# Substitutions in a minibinder against a Paramecium HMG box domain-containing protein

Target sequence: MVNQLPQRQFISAYQIFYKEQAQILMQNGVGINMVGSLLQTKWEQLTQDKQRHYQELFENFEVKYLEQLNEFKKLNRMLKYSKKIEKQIIKPRKPQIPQINYVIENRYKYNRKLYSQTQIYIELIQEFGIQRQEVKEQLELEYETKQIIYNDEMMKLLKHNCQKYQDLKEKLQKNLQQEMKVIESNYNEQEKEKFAVEIQSDKHIMKRKVSLSGNKYKEVYINKSGISIKELSLNTLEEPQQRKTVL

Starting binder sequence: SAVVQQANKAVVQKLIAFLIQLDAFAQRFDRELARFQRIGEELEESEDDDDESEEERKRRRKEFPAAKSNFLERMQDQSEEMLQIAFAVLG

A model of the two together, with the target as the first chain:
């Protein structure tokens, strides 16, 4: 299900002021043709404190709009990616163990008016248990063969998904580089420094989230050449390895 | 403006967090897949081993495919979770 694209309710602080005041002027008999020019004059005559009030209202609407836009983009990308996955990959069916498969294949033999589903299940599990050893061994071999086929199909699915994640990683790295270029073009040196410090000050939270294999962790750094991820070891039984500078 | 700078910071932070999680997932998958491939190769080589009884070979033959199924199912569950995170990040 795709939500509609969110729209801004207001595009400026003046527009909020206009909406509030236009109704009042029209109730007092001002013609709609004159409301615009009168309100532009009144806006210019407001104190800075009152203009700031409307600016704060506008900023609140803008935050809400950005949240709605972010949610819309998330849902839209989920829908597109889900459709792409459905076209390319069918999840294999897990084979049933011999006991359960026996129940499924033989339950049609029972009259549902005389037996509950639970009674049918119990009876068929018992019937499987008294089968000749040769029959049980054949059903076991069939199950083992189906399990190997299932594992092969699951392996193909995961390899395909792994390639999809590599492609996503490359796209995200390019997007991040584009965002960093925008910051570099549009921010002064003080703003760039403040932003870099803020990103680095959060890195200890990211370290805890990336502790992967025993004593290993990752650090993320932002520098002028981009973003780097470095794997580090905390194992004291080994000599310090990969203690080289992380950027 | 302050709103634009805060939005840019949030996008960069989410991209960094997702890149860390994606790399962690890929490394774990590669390690575990390599481990199960080695176990499978060792099982195939040991079929000629005189020290193993027929019952031990039969048990290992059943246990390895089940362990591999459980591993693959865990990785598929994590892969689905990673897709949900990717959609949240790309939004």
């Amino acid at each position: 299900m795709v939500n509609q694209l969110p729209q801004r309710q207001f595009i400026s602080a003046y527009q909020i002021f206009y909406k509030e005041q236009a109704q009042i002027l029209m109730q007092n008999g001002v013609g709609i043709n004159m409301v615009g020019s009168l309100l532009q004059t009144k806006w210019e005559q407001l104190t800075q404190d009152k203009q700031r009030h409307y600016q704060e209202l506008f900023e609140n609407f803008e935050v809400k709009y950005l949240e709605q836009l972010n949610e819309f983009k998330k849902l839209n990308r989920m829908l597109k990616y889900s459709k792409k996955i459905e076209k390319q990959i069918i999840k294999p069916r897990k084979p049933q163990i011999p006991q359960i498969n026996y129940v499924i294949e033989n339950r049609y033999k029972y009259n549902r008016k005389l037996y509950s589903q639970t009674q049918i299940y119990i009876e068929l599990i018992q019937e499987f248990g008294i089968q000749r050893q040769e029959v049980k061994e054949q059903l076991e071999l069939e199950y083992e063969t189906k399990q190997i086929i299932y594992n092969d199909e699951m392996m193909k699915l995961l390899k395909h998904n792994c390639q999809k994640y590599q492609d996503l990683k490359e796209k995200l790295q390019k997007n991040l580089q584009q965002e960093m270029k925008v910051i570099e073009s549009n921010y002064n040196e003080q703003e760039k420094e403040k932003f870099a410090v803020e990103i680095q000050s959060d890195k200890h939270i990211m370290k805890r989230k990336v502790s992967l294999s025993g004593n290993k962790y990752k650090e993320v750094y932002i520098n002028k050449s981009g973003i780097s991820i470095k794997e580090l070891s905390l194992n004291t039984l080994e000599e310090p390895q990969q203690r080289k500078t992380v950027l | 403006s302050a709103v634009v700078q805060q939005a840019n910071k949030a996008v960069v932070q989410k991209l960094i967090a997702f890149l860390i999680q994606l790399d962690a997932f890929a490394q774990r998958f590669d390690r575990e897949l390599a481990r199960f491939q080695r176990i499978g190769e060792e099982l195939e080589e040991s079929e000629d081993d005189d020290d193993e009884s027929e019952e031990e070979r039969k048990r290992r033959r059943k246990e390895f495919p089940a362990a591999k199924s459980n591993f693959l199912e865990r990785m598929q569950d994590q892969s689905e979770e990673m897709l949900q995170i990717a959609f949240a990040v790309l939004g």

The target was an HMG box domain-containing protein from Paramecium, possibly just one domain of it. The structures and the effect of every sequence change were computed, not measured.

The 91-residue binder laid two helices along a mostly helical site. Helix 1 covered nonpolar target residues such as L172, L176 and F195. Helix 2 ran past target E144, N151, L158 and Y165 and formed salt bridges with target K91 and K94. All substitutions were in the binder, and each variant was built on and compared with the running best, initially the starting design.

## Variant 1

Once L15→F/L22→Y/S69→E was introduced, the design became a weaker binder in the prediction. Binder L15 had rested on target L172, N175 and L176, and binder L22 on target Y165 and K169, while binder S69 had hydrogen-bonded to target N151. Larger side chains may have crowded these sites, but there was no reliable pose to show which was responsible. The starting design remained the running best.

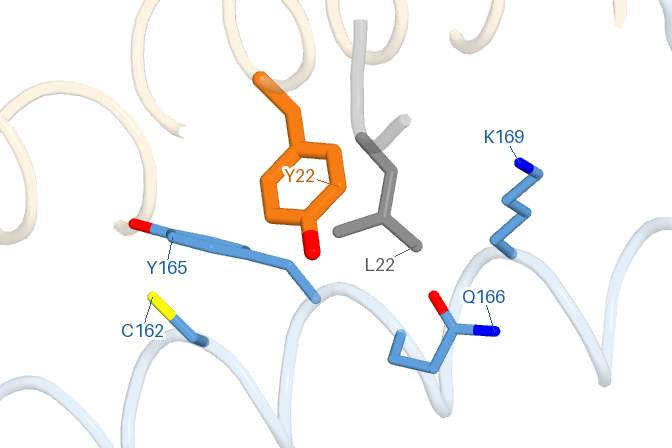
Binder L22→Y, with the old side chain gray, the new one orange and target C162, Y165, Q166 and K169 blue. In every panel, a dashed line is a polar contact in that particular model; the description keeps to bonds found in a majority of the models.

## Variant 2

The F18→I/L19→F mutant was classed as neutral for predicted affinity. Binder F19 kept the leucine's contacts with target K169, L172 and Q173, whereas the smaller binder I18 only grazed target L172. The binder shifted, gaining some contacts elsewhere and losing others, which may have balanced out. Neither substitution was kept.

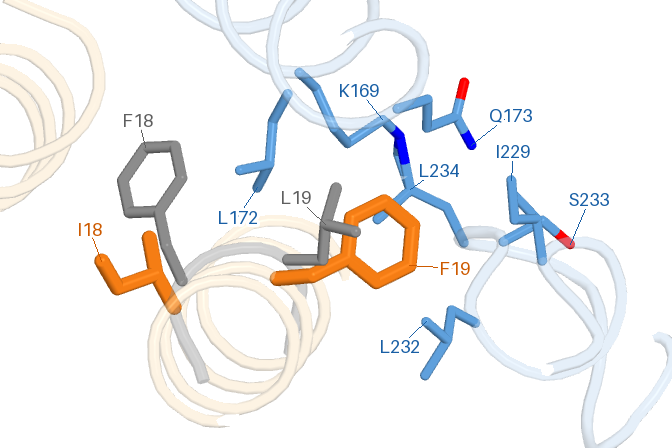
Binder L19→F and F18→I with target K169, L172 and Q173.

## Variant 3

The I16→W/R31→S/G91→E variant was predicted to bind about equally well. At binder position 16, tryptophan kept target V220 and exchanged target I227 for M206 and I222, suggesting that this nonpolar patch could accommodate a large ring without rewarding it. Binder positions 31 and 91 had no lasting contact before or after. The running best was unchanged.

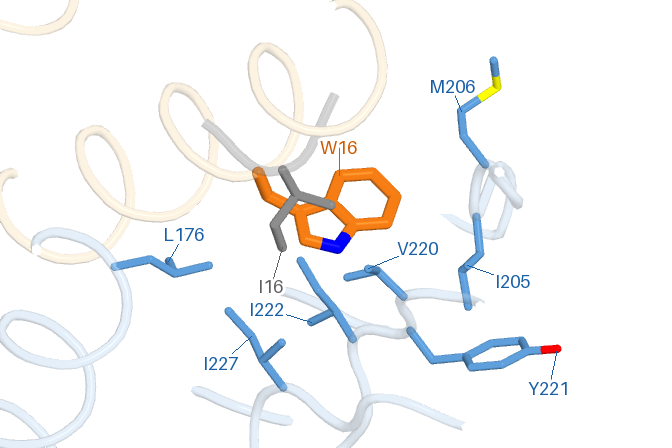
Binder I16→W among target M206, V220, I222 and I227.

## Variant 4

With L19→I/E55→R in place, the design became a tighter binder in the prediction. Binder I19 met the same target residues as leucine had, K169, L172 and Q173, and in the shifted pose binder D23 also leaned on target K169. Binder position 55 made no steady contact in either form. Isoleucine's branching may have fitted better, or the charge reversal may have suited the acidic target surface along helix 2. Both substitutions were carried forward.

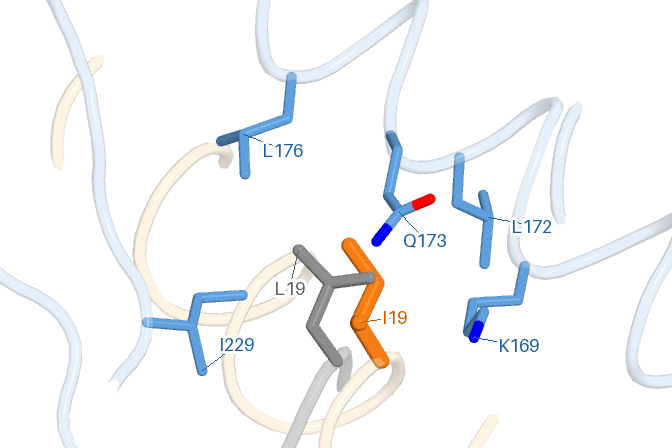
Binder L19→I with target K169, L172, Q173 and L176.

## Variant 5

The K62→I/S69→I mutant was classed as greatly reducing predicted affinity. Binder K62 had only brushed target E140 and E144, while binder S69 had hydrogen-bonded to target N151. Isoleucine lacks serine's hydroxyl and takes more room, a plausible cause, but the variant could not be placed reliably and neither substitution was isolated. Variant 4 remained the running best.

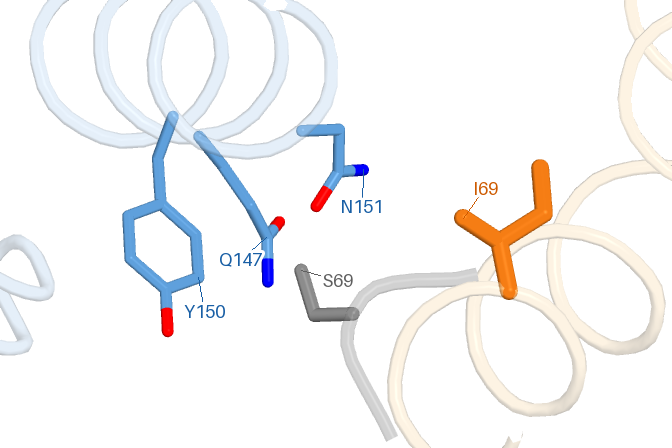
Binder S69→I near target Q147, Y150 and N151, with the variant laid onto the earlier design's pose.

## Variant 6

The L22→I/K58→R/F87→M variant was predicted to bind better. Binder I22 retained the packing against target Y165 and K169. Binder position 58 stayed free of lasting contacts, and binder M87 gave up the phenylalanine's contact with target L79. As the pose moved, binder L83 gained a backbone hydrogen bond with target Y165, though several packing contacts disappeared. A better fit around that tyrosine was possible, but the contacts offered no clear explanation. All three substitutions entered the running best.

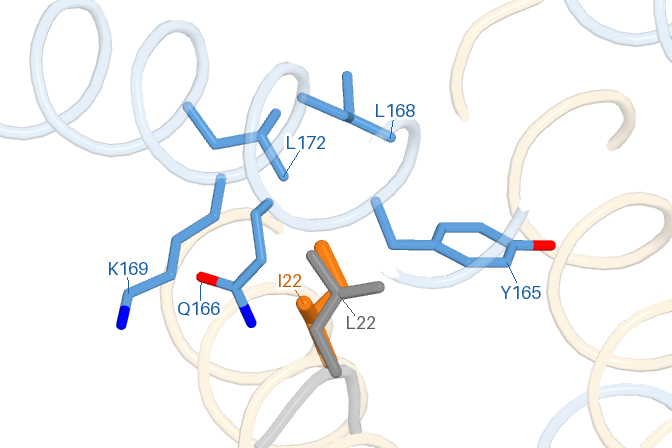
Binder L22→I with target Y165, L168, K169 and L172.

## Variant 7

After A66→T/E80→Y/E81→W was introduced, modelled binding was neither tighter nor weaker. Binder T66 hydrogen-bonded to target Q147, which alanine had hardly reached. Binder W81 lay against target V210, K218, V220 and I229, where glutamate had found no partner. However, binder Y80 gave up the salt bridge to target K91, perhaps cancelling those gains. Variant 6 remained the running best.

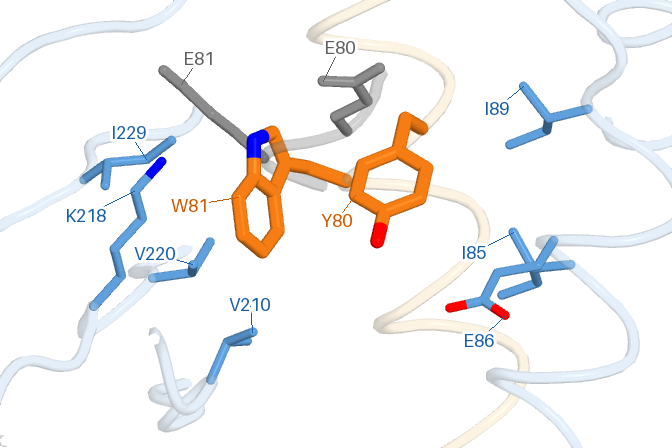
Binder E81→W and E80→Y with target I85, E86, V210, K218, V220 and I229.

## Variant 8

For Q6→A/K62→E/G91→A, the predicted classification was affinity-reducing. In the running best, binder K62 formed a salt bridge with target E140. Glutamate removed it and put negative charge near an acidic surface, the likeliest source of the loss. Binder position 6 had no steady partner either way, and binder A91 only skimmed target K74 and R77. The variant was dropped.

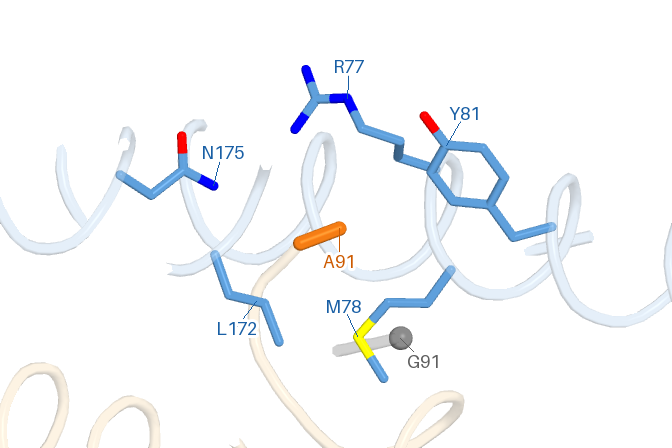
Binder G91→A near target R77, M78 and Y81, with the old binder laid onto the new pose.

## Variant 9

The L15→S/F18→E/L90→M variant was expected to bind worse. Binder S15 kept target L176 but lost target L172 and N175, and binder E18 traded packing on target L172 for a salt bridge with target K74. Helix 1 also lost hydrogen bonds to target Y187 and E191. Binder M90 settled against target K171 and L172, apparently too little to replace the nonpolar cover removed from helix 1. Nothing was carried forward.

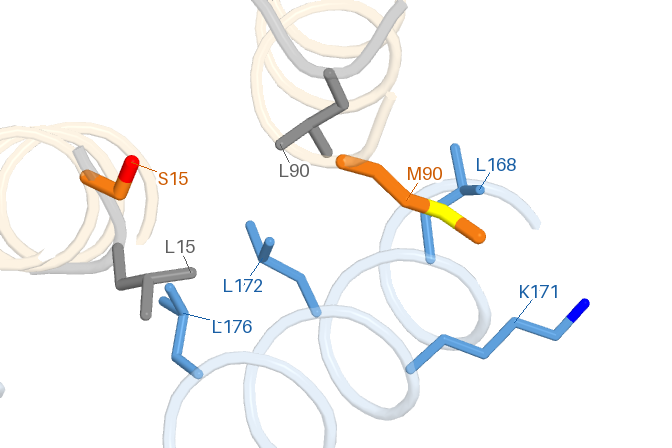
Binder L90→M and L15→S with target L168, K171, L172 and L176, the old binder laid onto the new pose.

## Variant 10

Once I22→F/S69→L/M75→F was introduced, predicted binding became far weaker. Binder I22 had contacted target Y165 and K169, binder S69 target Y150 and N151, and binder M75 target L158. No dependable pose emerged. As in variants 1 and 5, a larger residue had replaced the serine, pointing to a tight polar site, although either new ring could also have interfered. The running best stood.

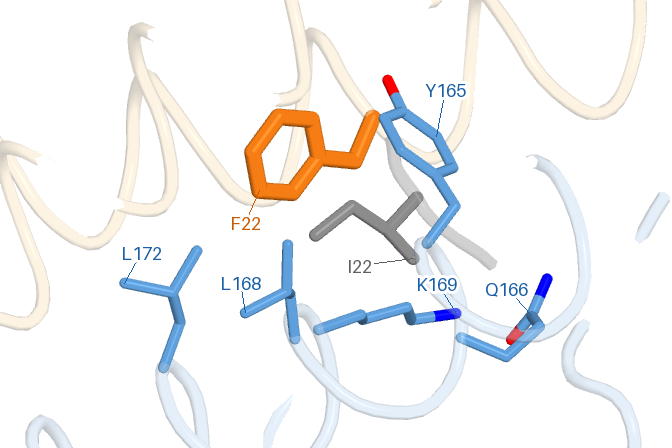
Binder I22→F with target Y165, L168, K169 and L172.

## Variant 11

The F18→I/L72→E mutant was computed to be affinity-reducing. Binder I18 still touched target L172, and binder E72 kept the leucine's neighbours, target N151, M154, M155 and L158. Burying a carboxylate among methionines and leucine costs it its hydration, so similar contacts probably concealed poorer chemistry. F18→I had also appeared in the neutral variant 2, which cast further suspicion on binder position 72. Neither substitution was retained.

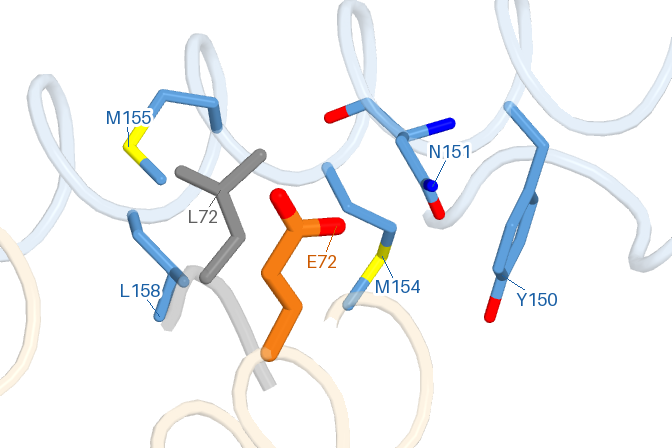
Binder L72→E among target N151, M154, M155 and L158.

## Variant 12

The K68→Y/E81→L/G91→D variant was predicted to bind about as well as the running best. Binder Y68 lay on target N151 as lysine had, binder L81 newly reached target I227 and I229, and binder D91 found no stable partner. As in variant 7, added nonpolar contact at binder position 81 came without a net gain. The variant was set aside.

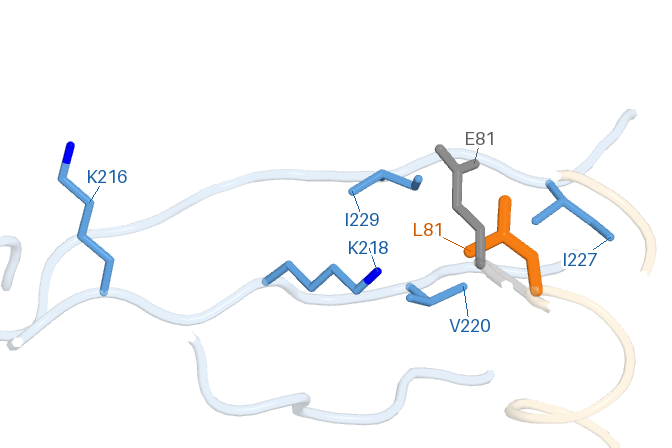
Binder E81→L with target K218, V220, I227 and I229.

## Variant 13

With V4→L/L83→I introduced, the design became a weaker binder in the prediction. Binder position 4 scarcely met target Y187 with either side chain. Binder I83 packed against target Y165 but lacked the backbone hydrogen bond seen with leucine. Branching close to the backbone may have disturbed the local geometry, though the two substitutions were not separated. Both were discarded.

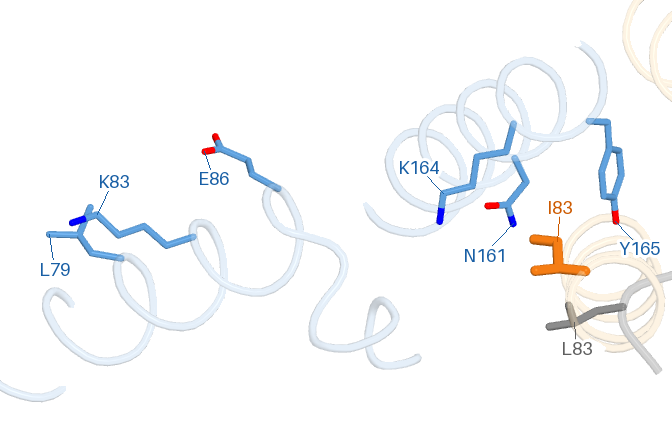
Binder L83→I with target E86, N161, K164 and Y165.

## Variant 14

The predicted classification of N70→D/E73→Q was affinity-reducing. Binder E73 had both packed against and formed a salt bridge with target K94, while hydrogen-bonding to target Y150. Glutamine kept only the hydrogen bond. Binder D70 took over the salt bridge, where asparagine had made little contact, but moving the charge apparently did not replace the original arrangement. Variant 6 was still the running best.

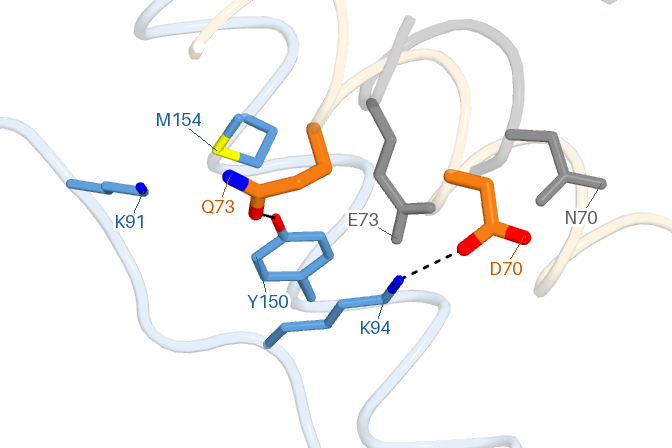
Binder E73→Q and N70→D with target K91, K94, Y150 and M154.

## Variant 15

The K62→I/P65→N/G91→Q variant was predicted to bind better. Binder I62 exchanged the salt bridge to target E140 for packing on target Y143 and E144 and a backbone hydrogen bond with target Q147. Binder R55 and R61 gained salt bridges to target E137 and E144, respectively. Binder N65 kept proline's contacts with target Q147 and N151, and binder position 91 remained unengaged.

Removing proline may have relaxed helix 2 while isoleucine supplied new packing, but their contributions could not be separated. The presence of K62→I here also suggested that S69→I had caused the loss in variant 5. This became the running best.

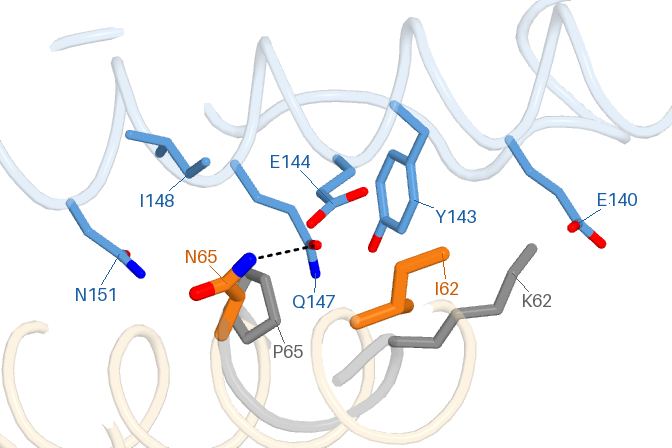
Binder K62→I and P65→N with target E140, Y143, E144, Q147 and N151, the old binder laid onto the new pose.

## Variant 16

Once Q5→R/L15→E/A34→D was introduced, predicted binding was neither tighter nor weaker. Binder R5 lost glutamine's contacts with target Y187 and E191 and approached the like-charged target K194. Binder E15 still lay against target L172 and L176, but close to the acidic target E179, and binder position 34 had no regular partner. These unfavorable-looking contacts did not explain the neutral outcome. Variant 15 remained the running best.

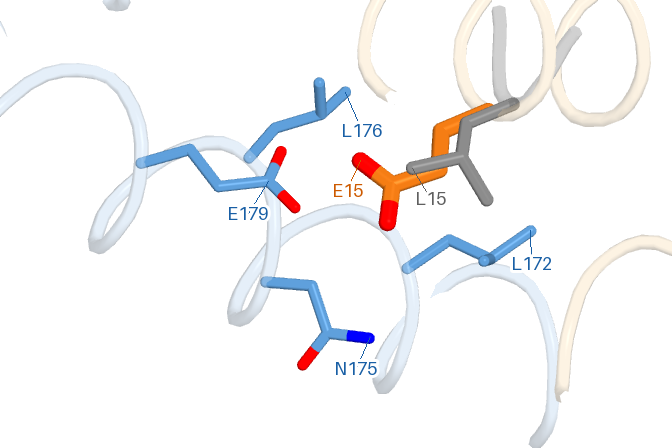
Binder L15→E with target L172, N175, L176 and E179.

## Variant 17

The V4→M/R61→I/Q91→M mutant was computed to be affinity-neutral. Binder I61 kept the packing on target E144 without arginine's salt bridge, suggesting that this charge pair was dispensable. Binder M4, like valine, only grazed target Y187, and binder position 91 again made no lasting contact. None of the three was kept.

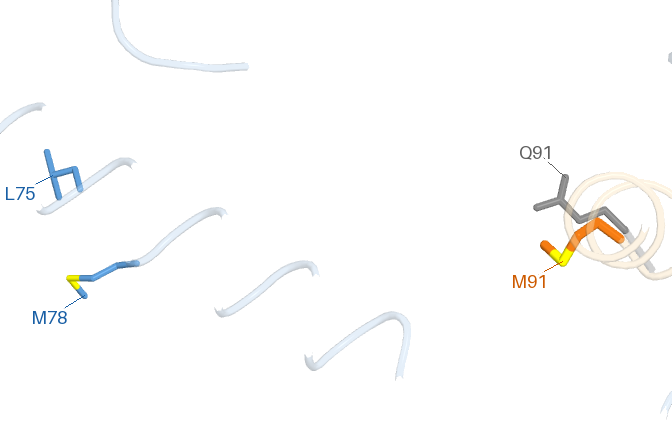
Binder Q91→M with target L75 and M78.

## Variant 18

The E73→D/L83→Y variant was expected to bind about equally well. Binder D73 preserved both the salt bridge to target K94 and the hydrogen bond to target Y150, which, alongside variant 14, suggested that charge mattered more than length here. Binder Y83 exchanged packing on target S82, I85 and E86 for a backbone hydrogen bond with target Y165. The running best did not change.

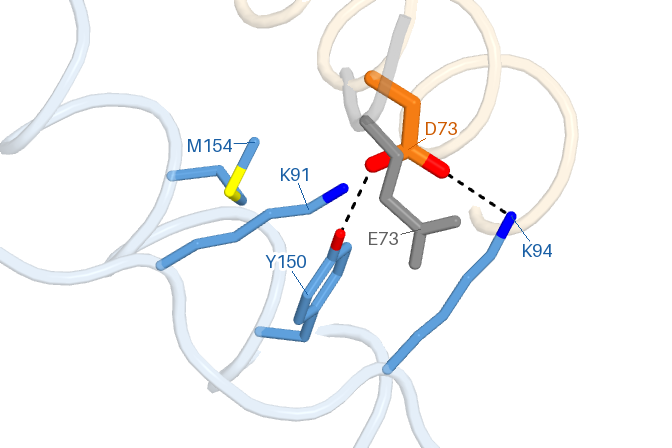
Binder E73→D with target K91, K94, Y150 and M154.

## The overall best design

Variant 15 was the overall best and was predicted to bind far better than the start, with a confidently modelled interface. It carried L19→I/L22→I/E55→R/K58→R/K62→I/P65→N/F87→M/G91→Q.

Final binder sequence: SAVVQQANKAVVQKLIAFIIQIDAFAQRFDRELARFQRIGEELEESEDDDDESERERRRRRIEFNAAKSNFLERMQDQSEEMLQIAMAVLQ

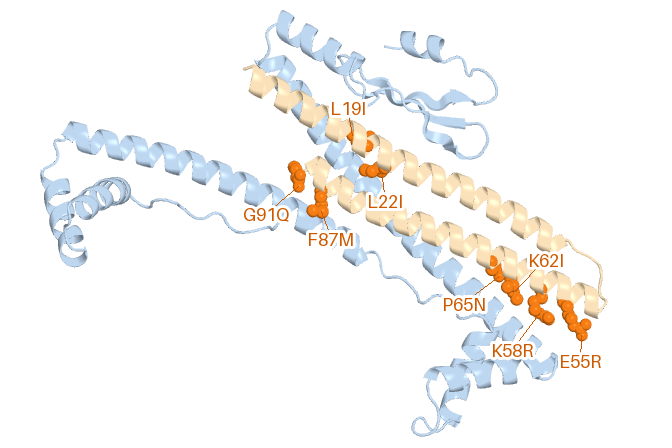
The whole final complex, with the target pale blue, the binder pale orange and side chains that differ from the start as orange spheres.

## What this target wants from a binder

Because substitutions came in groups, preferences at single positions were inferences. On binder helix 1, the predictions favored nonpolar side chains at 15, 18, 19 and 22 against the target stretch from Y165 to L176. Isoleucine at binder 19 and 22 accompanied gains, whereas rings at 22, or serine at 15 together with glutamate at 18, accompanied losses. Glutamate at 15 was tolerated.

On binder helix 2, they favored a small hydrogen-bonding serine at 69 facing target N151, leucine at 72 against target M154, M155 and L158, and an acid at 73 for target K94 and Y150. Leucine or tyrosine at binder 83 fared better than isoleucine. Along the target stretch from E137 to N151, the favored binder combination was arginine at 55, isoleucine at 62 and asparagine at 65. Extra nonpolar bulk at binder 16 or 81 brought no evident benefit.

The clearest thing to avoid was a larger residue at binder 69, present in every variant that lacked a reliable pose. The predictions also disfavored variants that placed an acid at binder 62 or 72 or removed the one at 73.